Client: The target is an ankyrin from an unclassified Acidovorax, possibly just one domain of the protein.

Its sequence: MLMLAAHRGQLARVEALLQAGAQPDLRQTAKDSERGDTALLRAFYGGHLVVAQRLVQAGASLQARNRWDWGPVHMAAQSGCVPCLDWLKEQGQSLTEPAPASRGETPAMLASAKGKVAVLRWLDEQGVDLSQKDPHGKSALDWARWGGQQAAQEWLGQRARPR

The starting minibinder: HLSPTEQRIAATRAEFAEIEADWERFVAANPGTDEAYKATLRFQRIGQKNILTVLELQEKLAAEQ

Computed backbone of the complex, before any changes:
């Protein structure tokens, strides 16, 4: 209930569920909340900053990670939500944290695989090293290629050129 | 003892667990290859669809109760 409303950006429904006693940190699992998404992670994956902020106000943890080791910044990078990322930076979240439980992918690599050029541009403006490689020597450009994301591939390739 | 909706939730989770185990095995056998990265992207996309499917079934189940 809460997670689906958060994913869909349904702020009024999220508010009603929280007032009815919904737990903001409940995880989607077969047995328990130990691993899996939270409503906060779904809100960022859906690109819904105001819902995410309301969930944090209700006690949702910004340190939540799902089974892929994806935290809020990984989720927001995949959704293309630059305002989410800007707010998360203001909250002290790292823009470069790898996801070791998956492939060690960074937010930039996930944004690349999803073709989110606005996120890549924003990360570059924040000083993030977009040439950083994962443990197998793979860069954001490689991730864009595997994702079939032509615009991201072109943008990343042009960035590597001299002025 | 399980309703049809509860059975669908359980089946959906079991299918994903098999997909996850296959992915883990494939990646462990093929580290650092393009095939492993393409398989990982496919697994991640399936996982996101699976999460949404279970959330929608859980909403349906709540409405049935």
């Amino acid at each position: 209930m809460l997670m689906l409303a958060a994913h869909r950006g349904q702020l009024a429904r999220v508010e009603a569920l929280l007032q009815a006693g919904a737990q903001p940190d409940l995880r989607q699992t077969a047995k328990d909340s130990e691993r899996g998404d939270t409503a906060l992670l779904r809100a960022f994956y859906g690109g819904h900053l105001v819902v995410a902020q309301r969930l944090v106000q209700a006690g949702a943890s910004l340190q939540a990670r799902n089974r892929w080791d994806w935290g809020p910044v990984h989720m927001a990078a995949q959704s293309g939500c630059v305002p989410c990322l800007d707010w998360l930076k203001e909250q002290g979240q790292s823009l470069t944290e790898p996801a070791p439980a998956s492939r060690g992918e960074t937010p930039a690599m996930l944004a690349s695989a999803k073709g989110k050029v606005a996120v890549l541009r924003w990360l570059d403006e924040q000083g993030v090293d977009l040439s950083q490689k994962d443990p197998h020597g793979k860069s954001a450009l490689d991730w864009a290629r595997w994702g079939g994301q032509q615009a991201a591939q072109e943008w990343l390739g042009q960035r590597a050129r001299p002025r | 003892h399980l309703s049809p909706t509860e059975q669908r939730i359980a089946a959906t989770r079991a299918e994903f667990a098999e997909i996850e185990a296959d992915w883990e095995r494939f990646v462990a056998a093929n580290p650092g290859t393009d095939e492993a990265y393409k398989a990982t992207l496919r697994f991640q996309r399936i996982g996101q669809k699976n999460i949404l499917t279970v959330l929608e079934l859980q909403e349906k189940l709540a409405a049935e109760q």

What is the site like?

Consultant: It spans helices and loops rich in arginine and tryptophan, and the binder lies against it mainly through its second helix. All structures and outcomes here are computed, not measured.

Client: Is Ala36→Gly + Gly47→Glu + Asn50→Tyr a gain-of-affinity change to the binder?

Consultant: Yes, predicted affinity improves. Gly47 only grazes target Trp68, whereas glutamate hydrogen-bonds to it and forms salt bridges with target Arg35 and Arg67. Tyr50 gains contact with target Asp32, and position 36 stays unengaged. An acid suits those arginines, though no substitution is isolated. This mutant becomes the incumbent, the design to beat.

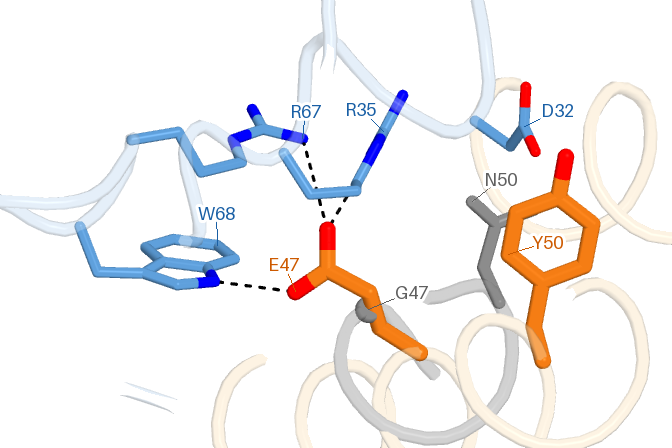
Gly47→Glu and Asn50→Tyr near target Asp32, Arg35, Arg67 and Trp68, with old side chains gray, new ones orange and target residues blue. In every panel, a dashed line is a polar contact in that particular model; some don't hold up in repeat predictions, and the text doesn't count them.

Client: Would Tyr37→Phe + Gln44→Glu lose grip on the target?

Consultant: Yes, its modelled grip loosens, so it is set aside. Phe37 keeps the tyrosine's contacts with target Arg103 and Trp146 but trades Trp143 for His136. Glu44 still rests on target Trp68 and Trp70 and pairs with Arg103, yet sits near target Glu105, which may repel it.

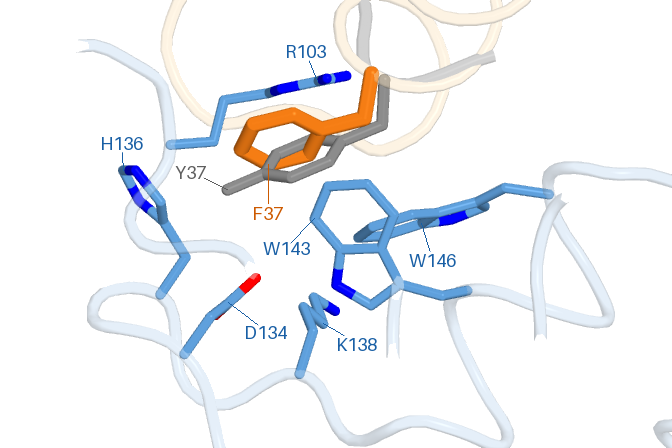
Tyr37→Phe beside target Arg103, His136, Trp143 and Trp146.

Client: What's the binding verdict on Arg45→Tyr + Glu47→Gln + Gln48→Tyr?

Consultant: Very unfavorable: much weaker predicted binding, with no reliable placement. Arg45 has no steady contact to lose, but Gln47 cannot form the glutamate's salt bridges, and tyrosine may be too bulky where Gln48 hydrogen-bonds to target Arg42.

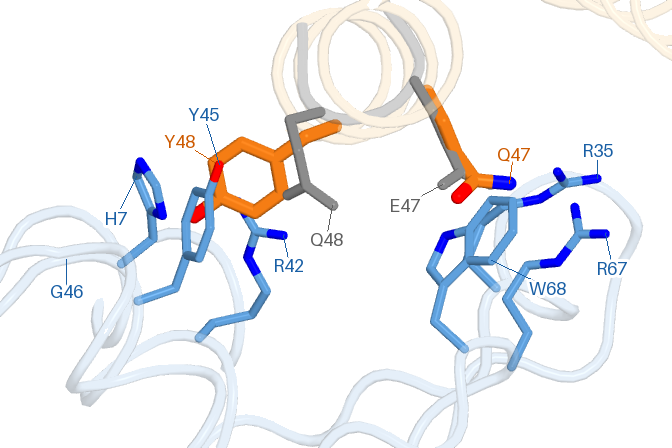
Gln48→Tyr and Glu47→Gln overlaid on the earlier pose, near target Arg35, Arg42, Tyr45 and Arg67.

Client: How does Gln44→Glu + Glu56→Ser + Glu59→Ile change affinity?

Consultant: It probably lowers it sharply, and no convincing complex is predicted. The incumbent's Glu56 and Glu59 pair with target Arg8 and Arg13, respectively. Removing both charges while placing an acid near target Glu105 may be too costly.

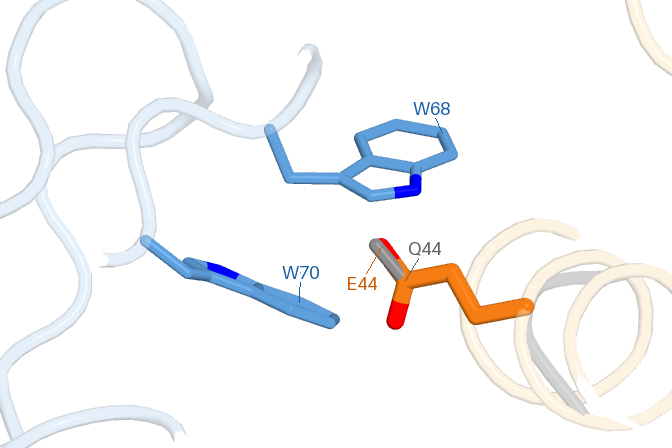
Gln44→Glu overlaid on the earlier pose, beside target Trp68 and Trp70.

Client: Does Arg13→Trp + Ala17→Gly + Glu47→Tyr make a better binder?

Consultant: No, a worse one, as predicted. Tyr47 lies against target Arg67 and Trp68 without the glutamate's salt bridges. Binder position 13 trades a salt bridge with target Asp32 for contact with target Gln28. Gly17 makes no steady contact, but glycine can destabilize a helix.

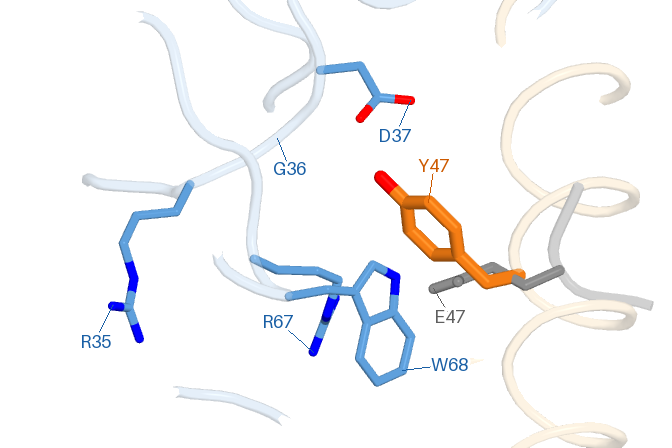
Glu47→Tyr among target Arg35, Arg67 and Trp68.

Client: Does Arg13→Asn + Asp34→Met gain affinity?

Consultant: No, computed affinity falls. Asn13 loses the link to target Asp32. Met34 still touches target Trp146 but gives up the aspartate's hydrogen bond to it and its salt bridge with target Lys138, suggesting that this spot prefers a polar partner.

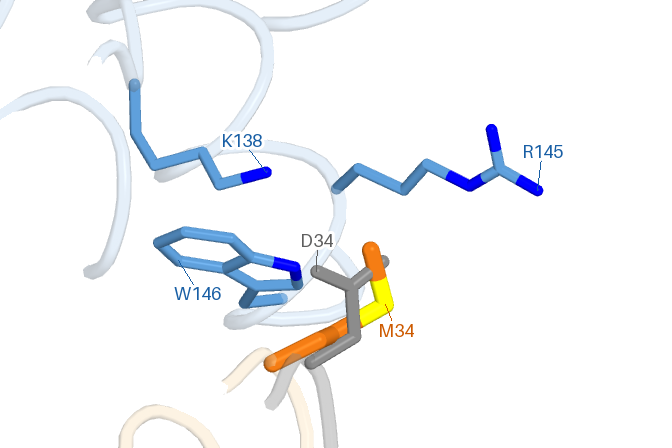
Asp34→Met beside target Lys138 and Trp146.

Client: Would Ile51→Met + Leu52→Thr + Glu59→Arg loosen the grip?

Consultant: Yes, greatly, in a prediction that leaves the pose uncertain. Ile51 rests on target Arg35 in the incumbent, and Leu52 only brushes target Leu4 and His7. The likeliest problem is Arg59, which turns the partner of target Arg13 into a like charge.

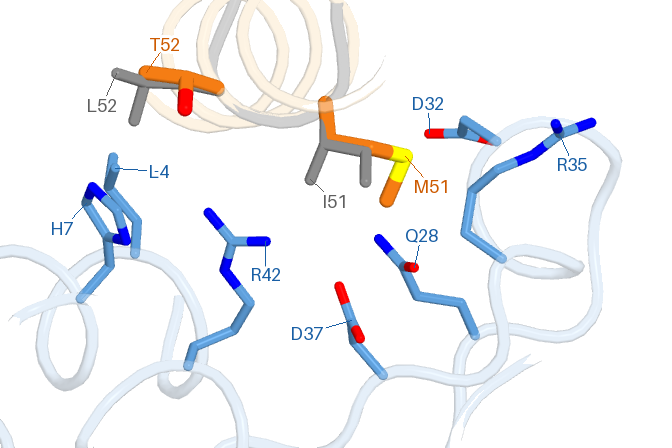
Ile51→Met and Leu52→Thr overlaid on the earlier pose, near target Leu4, His7 and Arg35.

Client: What's the verdict on Tyr37→Phe + Val54→Ile?

Consultant: Indifferent: no real change in predicted binding, so the incumbent stays. Phe37 again lies against target Arg103, His136 and Trp146, and either residue at 54 scarcely reaches target Asp32. The hydroxyl looks dispensable, which points to Glu44 as the liability in the earlier Phe37 mutant.

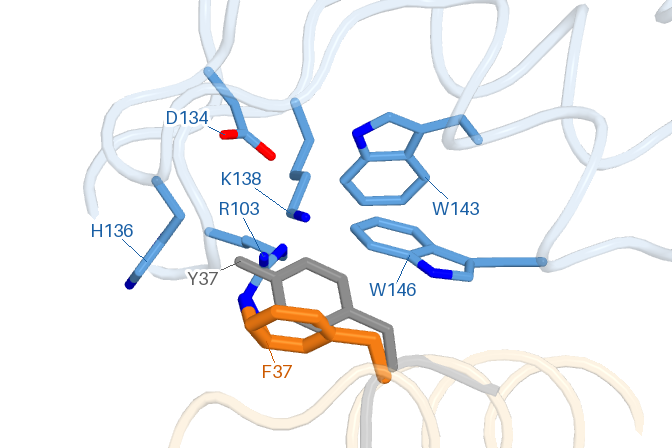
Tyr37→Phe among target Arg103, His136, Trp143 and Trp146.

Client: How does Glu47→His + Glu56→Gln + Glu59→Leu affect affinity?

Consultant: It probably lowers it a great deal. The modelled binder shifts, His47 only skims target Ser33, and positions 56 and 59 lose steady contact. Salt bridges to target Arg8, Arg13, Arg35 and Arg67 disappear, suggesting that these acids together hold the helix in place.

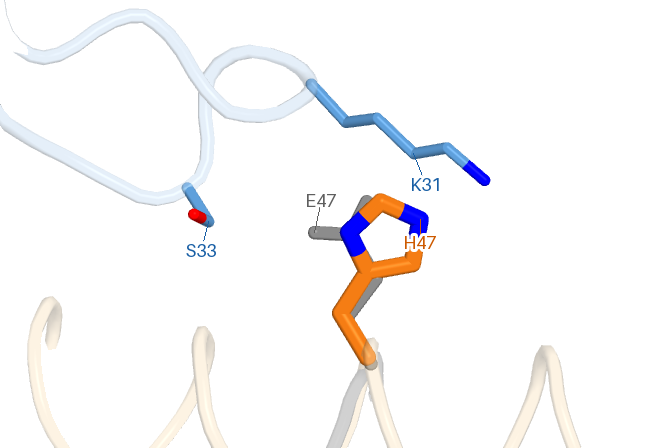
Glu47→His near target Lys31 and Ser33, with the old binder overlaid on the new pose.

Client: Is Gln44→Trp + Leu55→Glu a better binder?

Consultant: Yes, it is predicted to be. Trp44 keeps the glutamine's contacts with target Trp68 and Trp70 and also reaches Trp143, plausibly filling an aromatic hollow. Leu55 touches target Met3 and Leu4; glutamate keeps Leu4, hydrogen-bonds to target Gln28 and pairs with target Arg42. Both substitutions enter the new incumbent and share the credit.

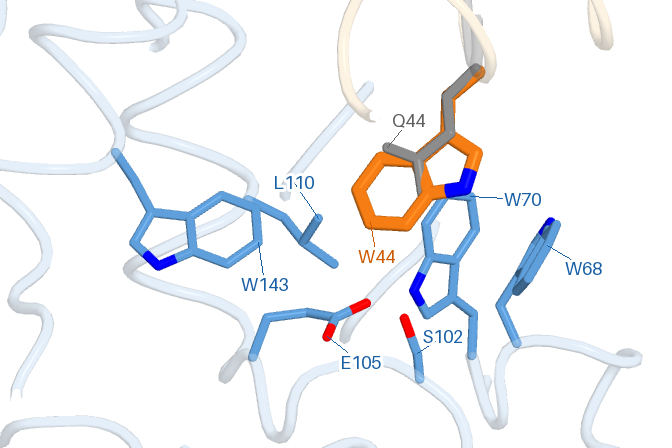
Gln44→Trp among target Trp68, Trp70 and Trp143.

Client: Does Phe16→Asn + Gly32→Trp + Glu55→Met gain affinity?

Consultant: No, predicted affinity drops steeply. Met55 touches target Met3 and Leu4 but forfeits the polar bonds to Gln28 and Arg42. Asn16 replaces packing on target Ser33 with a hydrogen bond to its backbone. Trp32 reaches target His136, though the binder's loop may need glycine's flexibility.

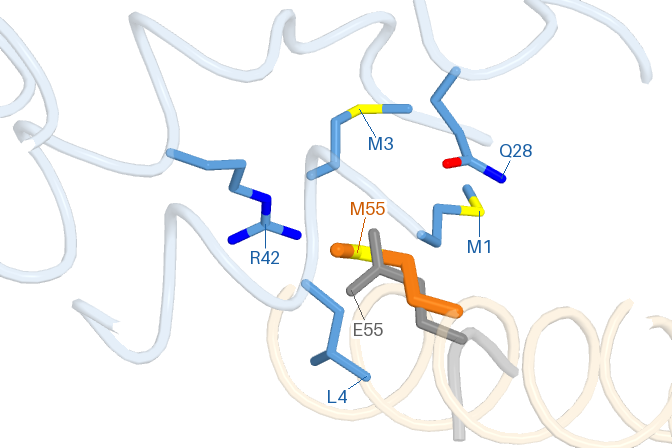
Glu55→Met near target Met3, Leu4, Gln28 and Arg42.

Client: Would Tyr50→Arg + Leu52→Tyr lose grip?

Consultant: Yes, its grip is expected to loosen. Arg50 loses the tyrosine's hydrogen bond to target Glu34 and finds no steady partner. Tyr52 keeps the leucine's contact with target His7 and adds a hydrogen bond, apparently without compensating.

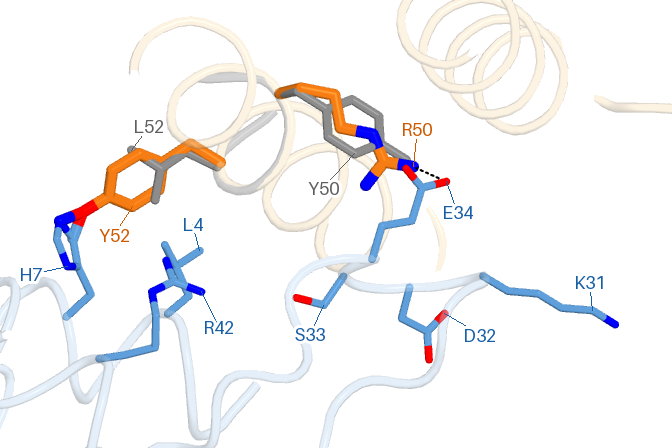
Leu52→Tyr and Tyr50→Arg near target His7 and Glu34.

Client: What's the verdict on Glu47→Gln + Tyr50→Lys + Leu52→Phe?

Consultant: Unfavorable: weaker computed binding. Gln47 keeps the hydrogen bond to target Trp68 but loses the salt bridge with Arg67, so charge may matter here beyond shape. Lys50 pairs with target Glu34, while binder Arg13 lets go of it. Phe52 touches target Leu4 as well as His7.

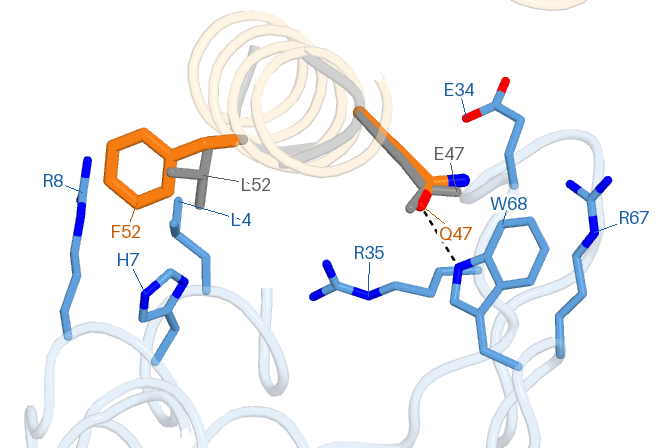
Glu47→Gln and Leu52→Phe near target Leu4, His7, Arg67 and Trp68.

Client: How does Gly36→Trp + Gln48→Asn + Glu55→Arg change affinity?

Consultant: It probably lowers it. Arg55 pairs with target Glu34 in the model, but the glutamate's bonds to target Gln28 and Arg42 are gone. Asn48 moves its hydrogen bond from target Arg35 to Arg42, and Trp36 leans on target Arg103, which glycine hardly reaches. Reversing the charge at 55 is a plausible cause.

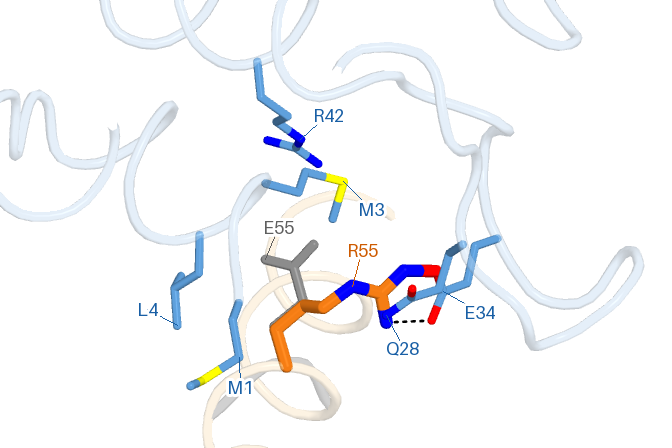
Glu55→Arg near target Gln28, Glu34 and Arg42.

Client: Does Leu41→Tyr + Leu52→Gln + Glu55→Asp make a better binder?

Consultant: No, the prediction is a worse one. Asp55 keeps the glutamate's partners, and Gln52 swaps packing on target His7 for a hydrogen bond. Tyr41 leaves the leucine's seat on target Trp143 and Trp146 for Ala113, Lys114 and Gly147, perhaps because it is too large.

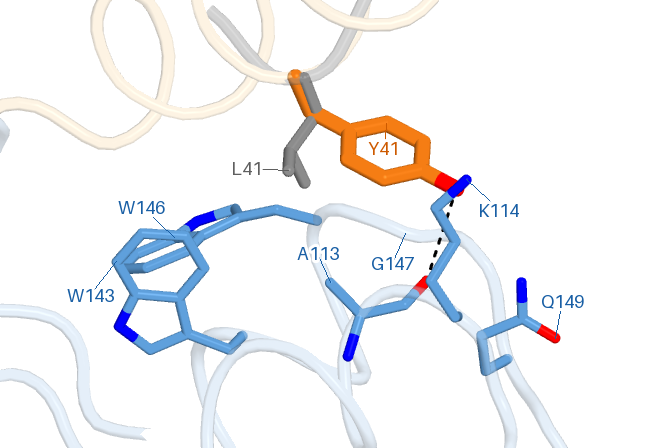
Leu41→Tyr near target Ala113, Lys114, Trp143 and Trp146.

Client: Does Leu41→Val + Phe43→Leu gain affinity?

Consultant: No, predicted affinity is essentially unchanged, and the incumbent stands. Val41 loses target Ala113 but holds Trp143 and Trp146, while Leu43 covers target Trp68 as phenylalanine does. Smaller hydrophobic side chains seem adequate at both positions.

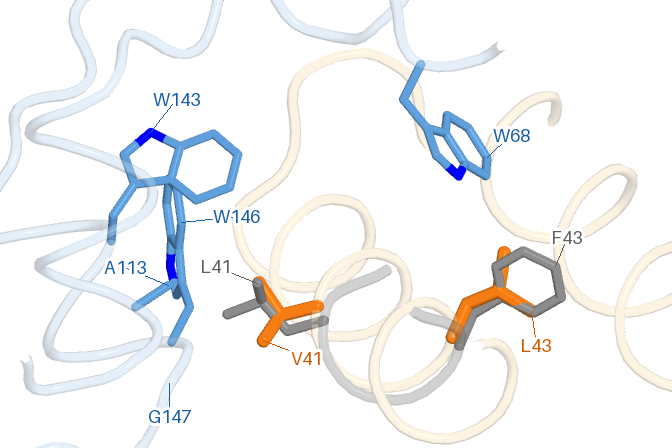
Leu41→Val and Phe43→Leu against target Trp68, Trp143 and Trp146.

Client: Would Arg13→Glu + Glu55→Arg + Glu56→Gln lose grip?

Consultant: Yes, its predicted grip loosens drastically, with no trustworthy pose. The original residues pair with target Glu34, Arg42 and Arg8, respectively. Two charge reversals and a neutralization remove all those pairings and may add repulsion.

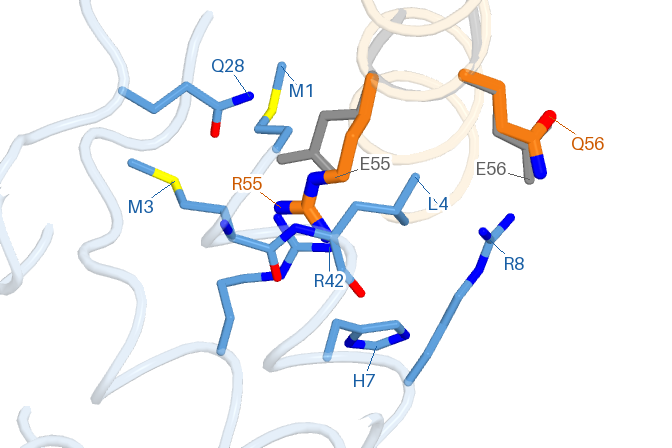
Glu55→Arg and Glu56→Gln overlaid on the earlier pose, near target Arg8, Gln28 and Arg42.

Client: What's the verdict on Arg13→Val + Gly36→Asn?

Consultant: Indifferent: predicted binding is about the same, so neither is kept. Val13 loses the salt bridge with target Glu34, while Asn36 gains a hydrogen bond to target Arg103. Either these offset each other or neither matters much.

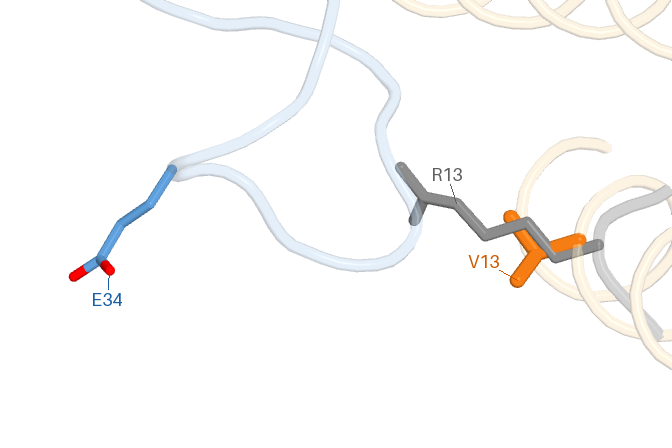
Arg13→Val near target Glu34.

Client: Which design is best overall?

Consultant: The one carrying Ala36→Gly + Gln44→Trp + Gly47→Glu + Asn50→Tyr + Leu55→Glu. It is predicted to bind far better than the start, with a confidently modelled interface.

Its sequence: HLSPTEQRIAATRAEFAEIEADWERFVAANPGTDEGYKATLRFWRIEQKYILTVEELQEKLAAEQ

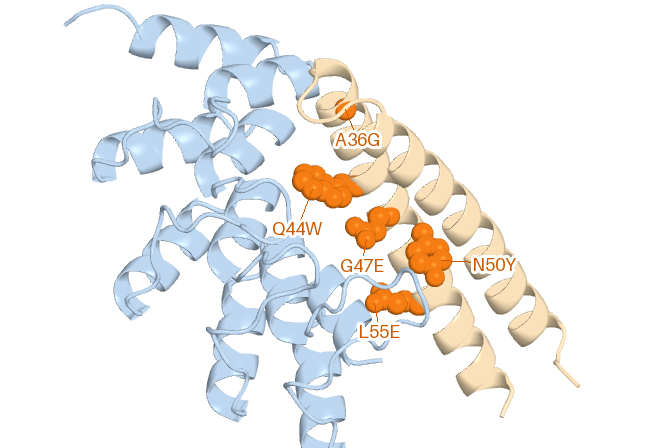
The final complex, with the target pale blue, the binder pale orange and side chains that differ from the start as orange spheres.

Client: What does this target want from a binder?

Consultant: The predictions favor a helix with a hydrophobic stretch followed by an acidic one. The first needs an aromatic ring at binder position 37 and leucine or valine at 41, against target Trp146 and its neighbors. Phenylalanine or leucine at 43 covers target Trp68, and tryptophan at 44 spans target Trp68, Trp70 and Trp143.

The second needs acids at binder positions 47, 55, 56 and 59, facing target Arg67, Arg42, Arg8 and Arg13, respectively. Binder Asp34, Gln48 and Tyr50 add hydrogen bonds.

The predictions argue against neutralizing or reversing those acids, placing an acid at 44, or using bulky rings at 41, 48 or 52. Because substitutions always come in groups, these preferences for individual positions remain inferences.